# A nanobody against the FDX-ACB domain of phenylalanine–tRNA ligase

Target, the FDX-ACB domain of the Rickettsia typhi phenylalanine–tRNA ligase beta subunit: SDFQANFRDYSFIVNQDHRVGEIISYINNFNKNLVKSVMLFDIYSGDKLPEGKKSISIKIELQADDRTLSETDLNAFSQDLVESISQKFQGTLR

Starting nanobody (VHH): QVQLVESGGGLVQPGGSLRLSCAASGFNFSKYIMNWVRQPPGKGLEWVSDISSNGKDTTYVDSVEGRFTIIRDNDKKMVYLQMTSLKTEDTAVYYCAKDGEDDDPGSSFHEGQGTQVTVSS

Computed backbone of the complex, before any changes:
């Protein structure tokens, strides 16, 4: 694509038994037109989290084929993603 | 203390095969989902594969599905990644990683030096 890519970082708190690969695959397929890559940079399960939970930190590369994404587009994507992760994995944004 | 030690990397031609090993110690290995992740030159970490604690369920990133197989041996506390039909884009440092609850707060999910895989003609 000739249009600028945007990167957004997310940390989701999920139940410890959820598979990292399942979550990443879900995000890659959540919006194939916009999600170009998902980069994992941390899995955390320390005492700052509720018992039985882990935190997964990712960076998502977002890019449209036909335009540069606006702040409104990026915020709408983030809202849709957070809601979808909450419904699919009972995950919450950290 | 959790230790994960990767080995088995090397230089291989496209179409070739390698088997990576990961020796685990310092935690109850059989209770945890285990992962392979990789870091291509000049890029961030990419998740590759995982395997359930009992070894019955596996998943793979699309680009390696059908070519890579993750295997575990809970008695020996080992994870393996059998790689076949290797491509130049598989060049990376490969790390195994523990998933699930961890007693070491704030730890990175990759430990040690990893093992270098280079696919070049």
């Amino acid at each position: 694509s000739d249009f600028q890519a945007n990167f957004r970082d997310y940390s989701f708190i999920v139940n410890q038994d959820h598979r990292v690969g399942e979550i990443i695959s879900y995000i890659n397929n959540f919006n194939k037109n916009l999600v170009k890559s998902v980069m994992l940079f941390d899995i955390y399960s320390g005492d700052k989290l509720p018992e039985g939970k882990k935190s997964i930190s990712i960076k998502i590369e977002l890019q449209a084929d036909d335009r540069t994404l606006s702040e409104t587009d990026l915020n709408a994507f983030s809202q849709d993603l957070v809601e979808s992760i909450s419904q699919k994995f009972q995950g919450t944004l950290r | 203390q959790v230790q994960l030690v990767e080995s088995g990397g090397g230089l291989v031609q496209p179409g070739g095969s390698l088997r990576l090993s990961c020796a685990a110690s310092g935690f109850n290995f059989s209770k945890y989902i285990m992962n392979w992740v990789r870091q291509p030159p000049g890029k961030g970490l990419e998740w590759v594969s995982d395997i359930s604690s009992n070894g019955k369920d596996t998943t793979y990133v699309d680009s390696v599905e059908g070519r890579f197989t993750i295997i575990r041996d809970n008695d020996k506390k080992m994870v393996y990644l059998q790689m076949t039909s290797l491509k130049t884009e598989d060049t990376a440092v490969y790390y195994c990683a523990k998933d699930g609850e961890d007693d070491d707060p704030g730890s990175s999910f990759h430990e040690g030096q990893g093992t270098q895989v280079t696919v070049s003609s």

The site joined a target helix (V20, G21, I24) and the preceding R19 to a strand running through L40–Y44, with Q16, S45 and K54 nearby. Binder I33, W47, D50 and D57 met the helix side, while the CDR3 loop met the strand and its neighbours. Numbering is sequential along each chain and follows no antibody scheme. Nothing was measured in a lab: every structure and outcome was a computed prediction.

## CDR3 and the salt bridge to target R19

The first mutant carried G100V in CDR3, where the glycine had made a backbone hydrogen bond to target S45. For this edit, the model expected binding to rise sharply, and the mutant became the working design. V100 packed against target I43, Y44, S45 and K54, and binder G106 gained a backbone-to-backbone hydrogen bond with S45. Valine probably filled an empty space and steadied the loop.

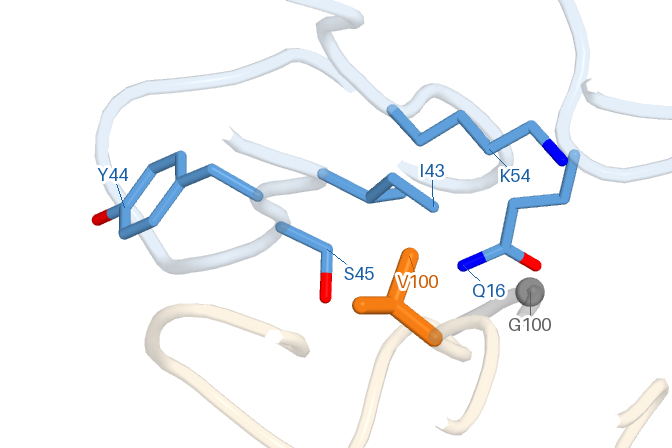
G100V beside target I43, Y44, S45 and K54, with the old residue gray, the new side chain orange and target residues blue. Here and below, any dashes link polar atoms that lie close in one sampled model; some don't hold up in repeat predictions, and the text doesn't count them.

D50E lengthened an aspartate that formed a salt bridge with target R19 and a hydrogen bond to the G21 backbone. After this edit, the binder was predicted to hold the target far more loosely than the working design did. No reliable pose emerged, and D50 stayed. Since the charge was unchanged, the extra methylene probably misplaced the carboxylate.

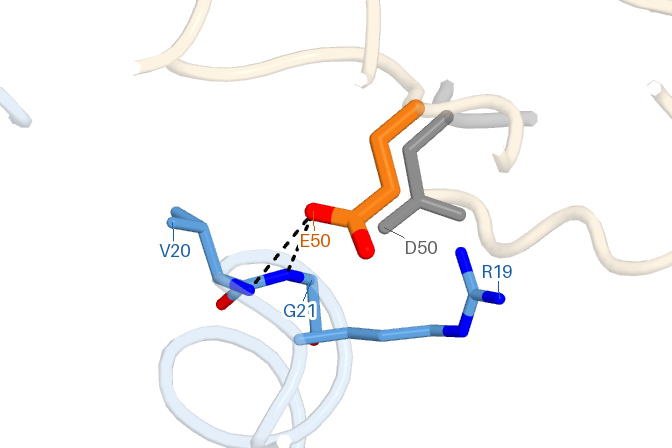
D50E beside target R19, V20 and G21.

The binder was next changed by V100Y, replacing the valine that lay against target I43, Y44, S45 and K54. What followed for predicted binding was impairment. Tyrosine packed only against S45, suggesting that its ring was too large for the space. V100 was kept.

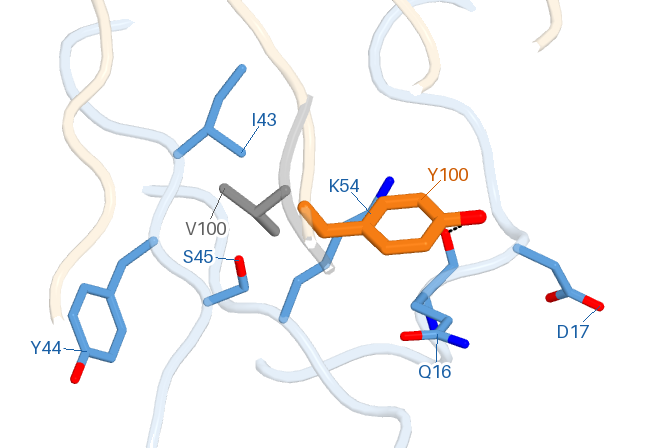
V100Y with target I43, Y44, S45 and K54.

## CDR3 around target D42, S45 and K54

S107V was logged at a CDR3 serine that hydrogen-bonded to target D42. Predicted affinity worsened greatly, and the edit was dropped. The model could not place the binder with confidence. Valine removed the hydroxyl, but it also branches close to the backbone, which may have crowded the loop against the strand.

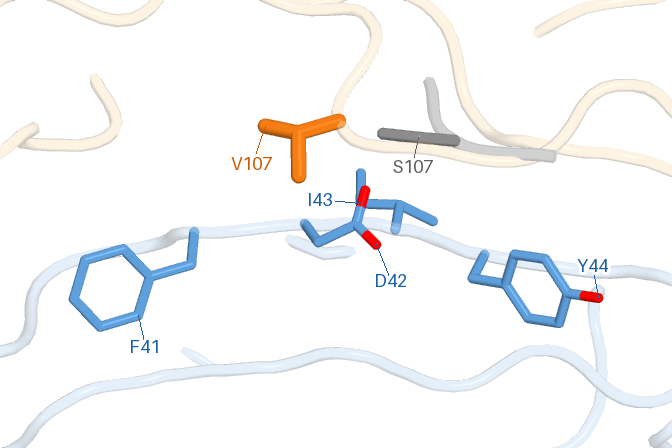
S107V laid onto the earlier pose, beside target F41, D42, I43 and Y44.

G106S added a side chain to the glycine whose backbone paired with that of target S45. For this edit, the model expected binding to fall steeply, and G106 remained. The pose was uncertain, but the loop may have needed the close approach or unusual backbone angles that glycine allows.

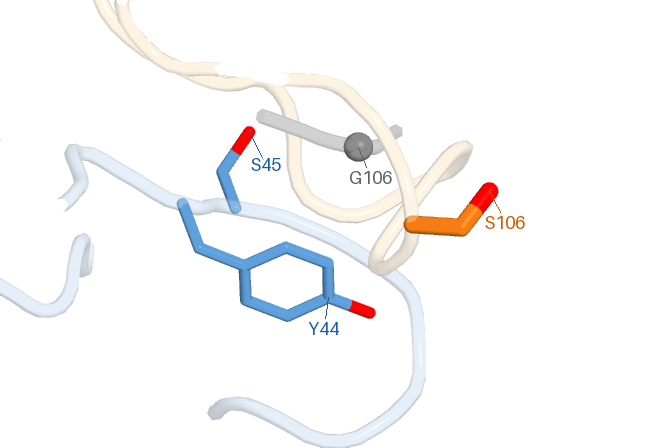
G106S laid onto the earlier pose, near target Y44 and S45.

E101N replaced a glutamate that, in the working design, made a backbone hydrogen bond to target S45. Afterward, the modelled binder held the target more tightly, and the edit was carried forward. N101 only grazed target Q16 and S45. Elsewhere, binder T59 gained a hydrogen bond to target R19, while binder D57 lost its backbone bond to it. These contacts did not clearly explain the gain.

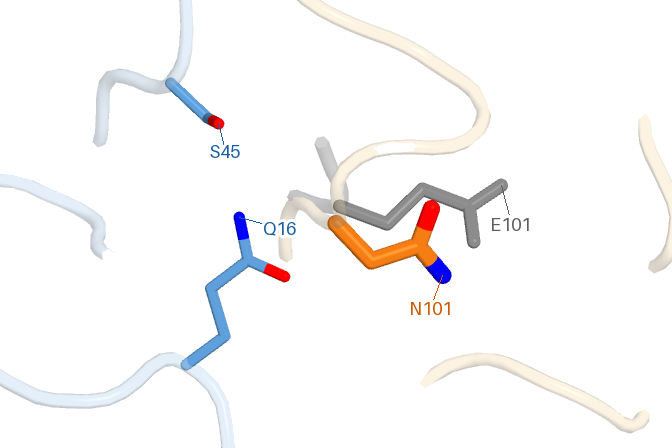
E101N beside target Q16 and S45.

The binder was then changed by D99T, removing the CDR3 aspartate that packed against target K54 and formed a salt bridge with it. Severe impairment of predicted binding followed, with no dependable pose. A short, neutral threonine presumably could not replace the charge pairing, and D99 was retained.

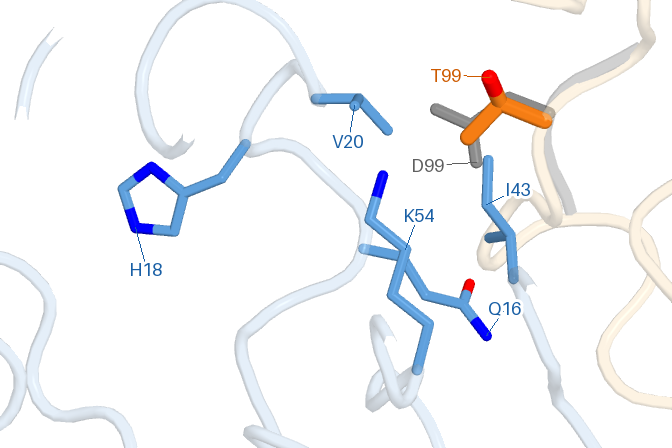
D99T laid onto the earlier pose, among target Q16, H18, V20, I43 and K54.

## Packing against target R19 and the strand

I33V and F109L were logged together. Binder I33 had rested on target R19, and F109 on target L40, F41, D42 and I43. Predicted affinity improved, and both edits entered the working design. The smaller side chains kept the same partners, and binder S108 gained a backbone-to-backbone hydrogen bond with target I43. Less bulk may have allowed a closer fit, though this mutant could not apportion the credit.

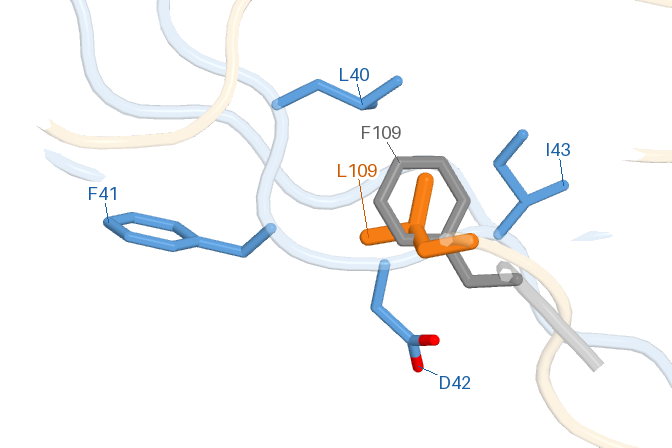
F109L against target L40, F41, D42 and I43.

L109F restored the ring in place of the leucine lying along target L40–I43, with binder V33 left as it was. For this reversal, the model expected binding to fall. F109 packed only against L40 and I43, and the hydrogen bonds from binder S107 to target D42 and from binder S108 to target I43 disappeared. Leucine therefore seemed to help in its own right, perhaps by letting its neighbours reach the strand, and it stayed.

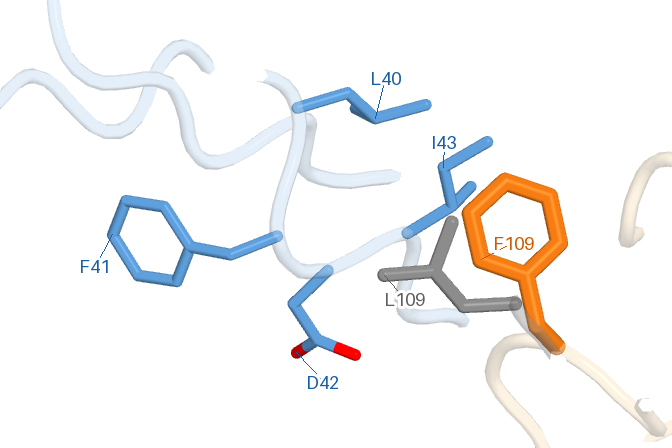
L109F against target L40, F41, D42 and I43.

V100I added one carbon to the valine nestled among target I43, Y44, S45 and K54. After the edit, the binder was predicted to hold on more loosely than the working design did. I100 packed only against I43, and binder D50 lost its packing against target R19. The space appeared closely matched to valine, which was kept.

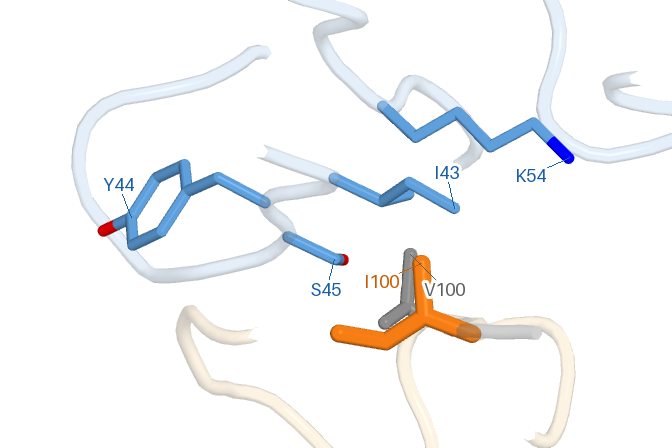
V100I among target I43, Y44, S45 and K54.

## Across the helix side and the strand

The binder was changed by D57W, at a CDR2 aspartate that by then only brushed target R19. What followed for predicted binding was essentially no net effect, and D57 stayed. Tryptophan scarcely reached R19 either, suggesting a peripheral position where bulk neither helped nor interfered.

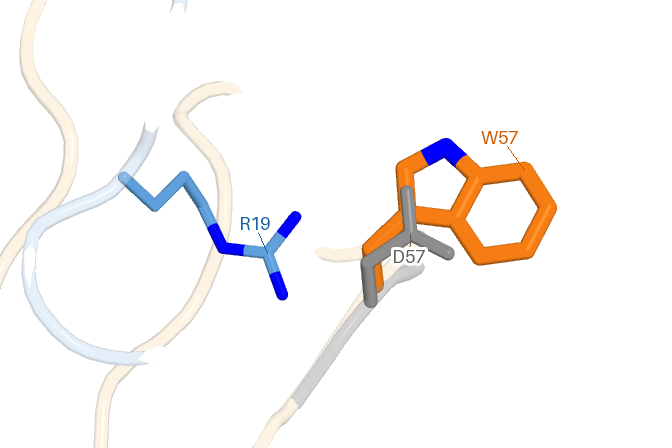
D57W near target R19.

N35I and D99T were logged as a pair. Binder N35 had lain just within reach of target V20, while D99 held the salt bridge to target K54. Computed affinity worsened greatly, and the pair was set aside. There was no trustworthy pose to inspect. D99T had been similarly damaging alone and could account for the drop, leaving the effect of N35I unresolved.

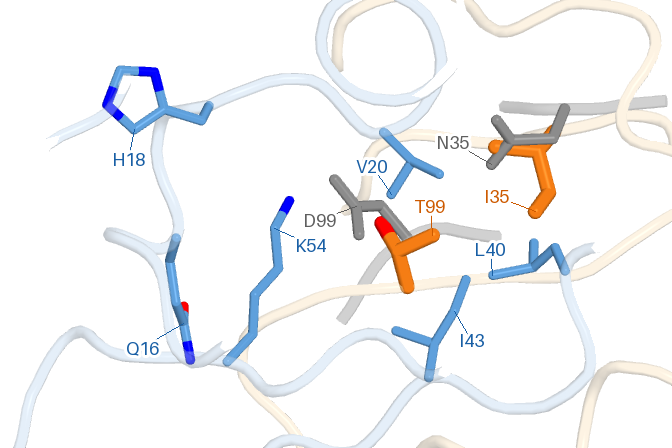
N35I and D99T with target V20, L40, I43 and K54.

S107T and L109Y altered the serine bonded to target D42 and the leucine packed along target L40–I43. For these edits, the model expected binding to fall sharply, and neither was kept. T107 merely skimmed target S45, Y109 packed only against I43, and binder S108 lost its backbone pairing with I43. Binder D102 also traded a hydrogen bond to target Q16 for packing. Branching at 107, bulk at 109 or both may have displaced the loop.

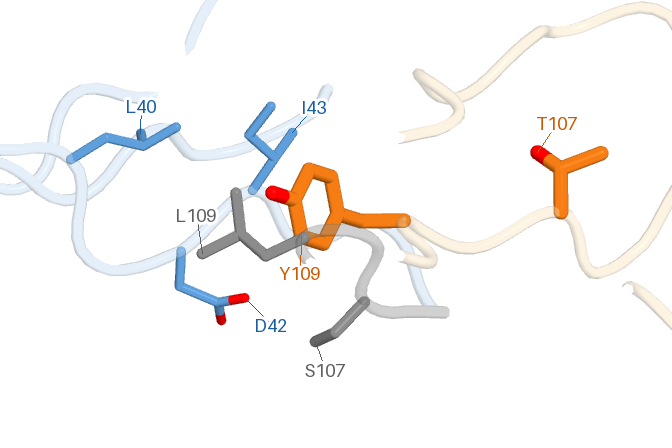
S107T and L109Y near target L40, D42 and I43, with the old binder laid onto the new pose.

D50W and N101L replaced the aspartate engaging target R19 and G21 and the asparagine lightly touching target Q16 and S45. After both edits, the predicted hold was far looser than the working design's, and the mutant was dropped. The model found no convincing placement. Losing the aspartate was a plausible cause, given the sensitivity to D50E, but a contribution from N101L could not be excluded.

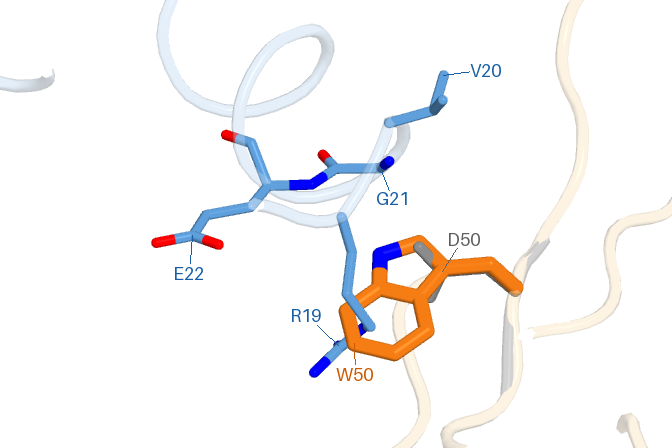
D50W laid onto the earlier pose, beside target R19, V20, G21 and E22.

The binder was then changed by N35I alone, at the asparagine that hardly touched target V20. Enhancement of predicted binding followed, and the edit joined the working design. I35 packed against V20, probably giving that hydrophobic side chain a better partner than a polar amide. This also pointed to D99T as the liability in the earlier pair.

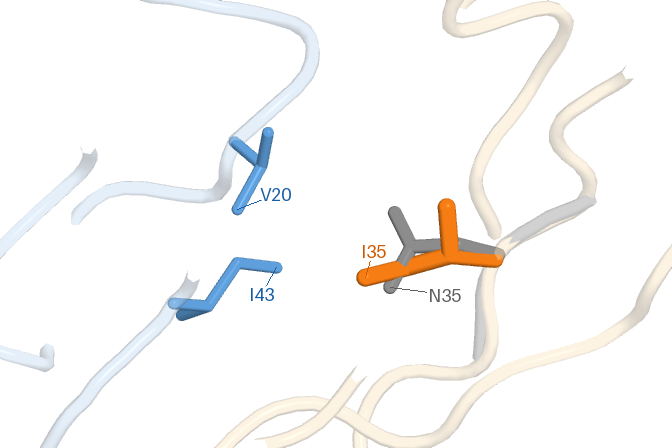
N35I beside target V20 and I43.

S107Y was logged at the serine hydrogen-bonded to target D42. Predicted affinity was roughly maintained, and S107 stayed. Tyrosine packed against target D42 and Y44, perhaps making up for the serine's bond. Neither that bond nor small size seemed essential, which made branching next to the backbone the likelier problem with valine, and possibly threonine.

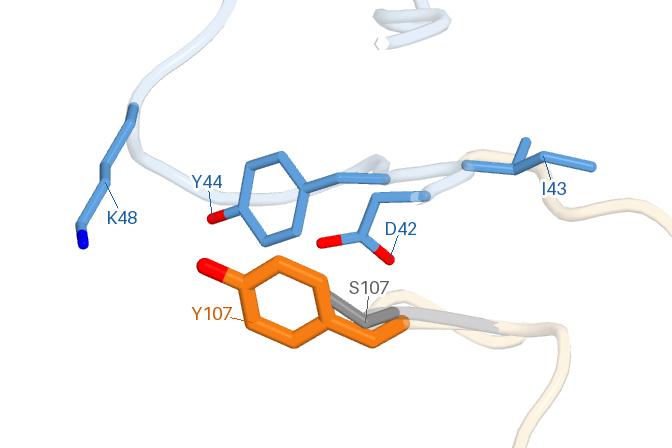
S107Y with target D42, I43, Y44 and K48.

## The whole interface

The best design carried I33V, N35I, G100V, E101N and F109L. It was predicted to bind far better than the start, with a confidently modelled interface.

Final sequence: QVQLVESGGGLVQPGGSLRLSCAASGFNFSKYVMIWVRQPPGKGLEWVSDISSNGKDTTYVDSVEGRFTIIRDNDKKMVYLQMTSLKTEDTAVYYCAKDVNDDDPGSSLHEGQGTQVTVSS

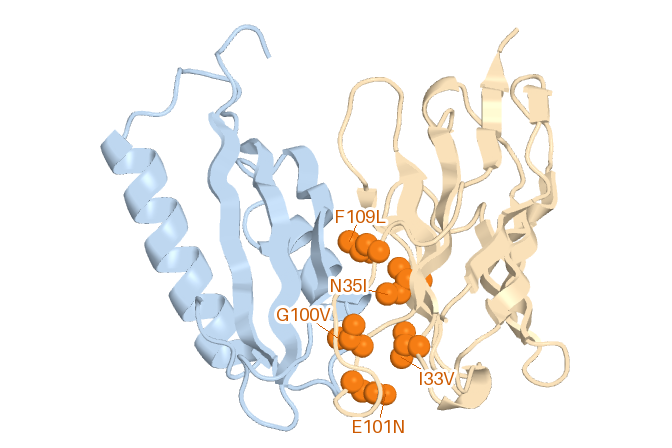
The final complex, with the target pale blue, the binder pale orange and side chains that differ from the start as orange spheres.

On the helix side, the predictions favored an aspartate at binder position 50 to meet target R19 and the G21 backbone, and a hydrophobic isoleucine at 35 against target V20. Binder V33, W47 and T59 completed this patch, though none was tested alone.

Along the strand, they favored an aspartate at binder position 99 for target K54, a compact valine at 100 against target I43–S45, and leucine over phenylalanine at 109. The backbones of binder L45, G106 and S108 paired with those of target L40, S45 and I43, respectively. Binder D102 hydrogen-bonded to target Q16, S45 and G52, despite lying near the like charge of target E51. Binder position 101 did better with asparagine than glutamate, and 107 accepted serine or tyrosine.

The predictions argued against lengthening binder D50, removing the charge at 99, outgrowing valine at 100, adding a side chain at 106 or branching next to the backbone at 107. Overall, they favored precisely placed acidic groups and modest aliphatic side chains that left CDR3 room to pair with the target's strand.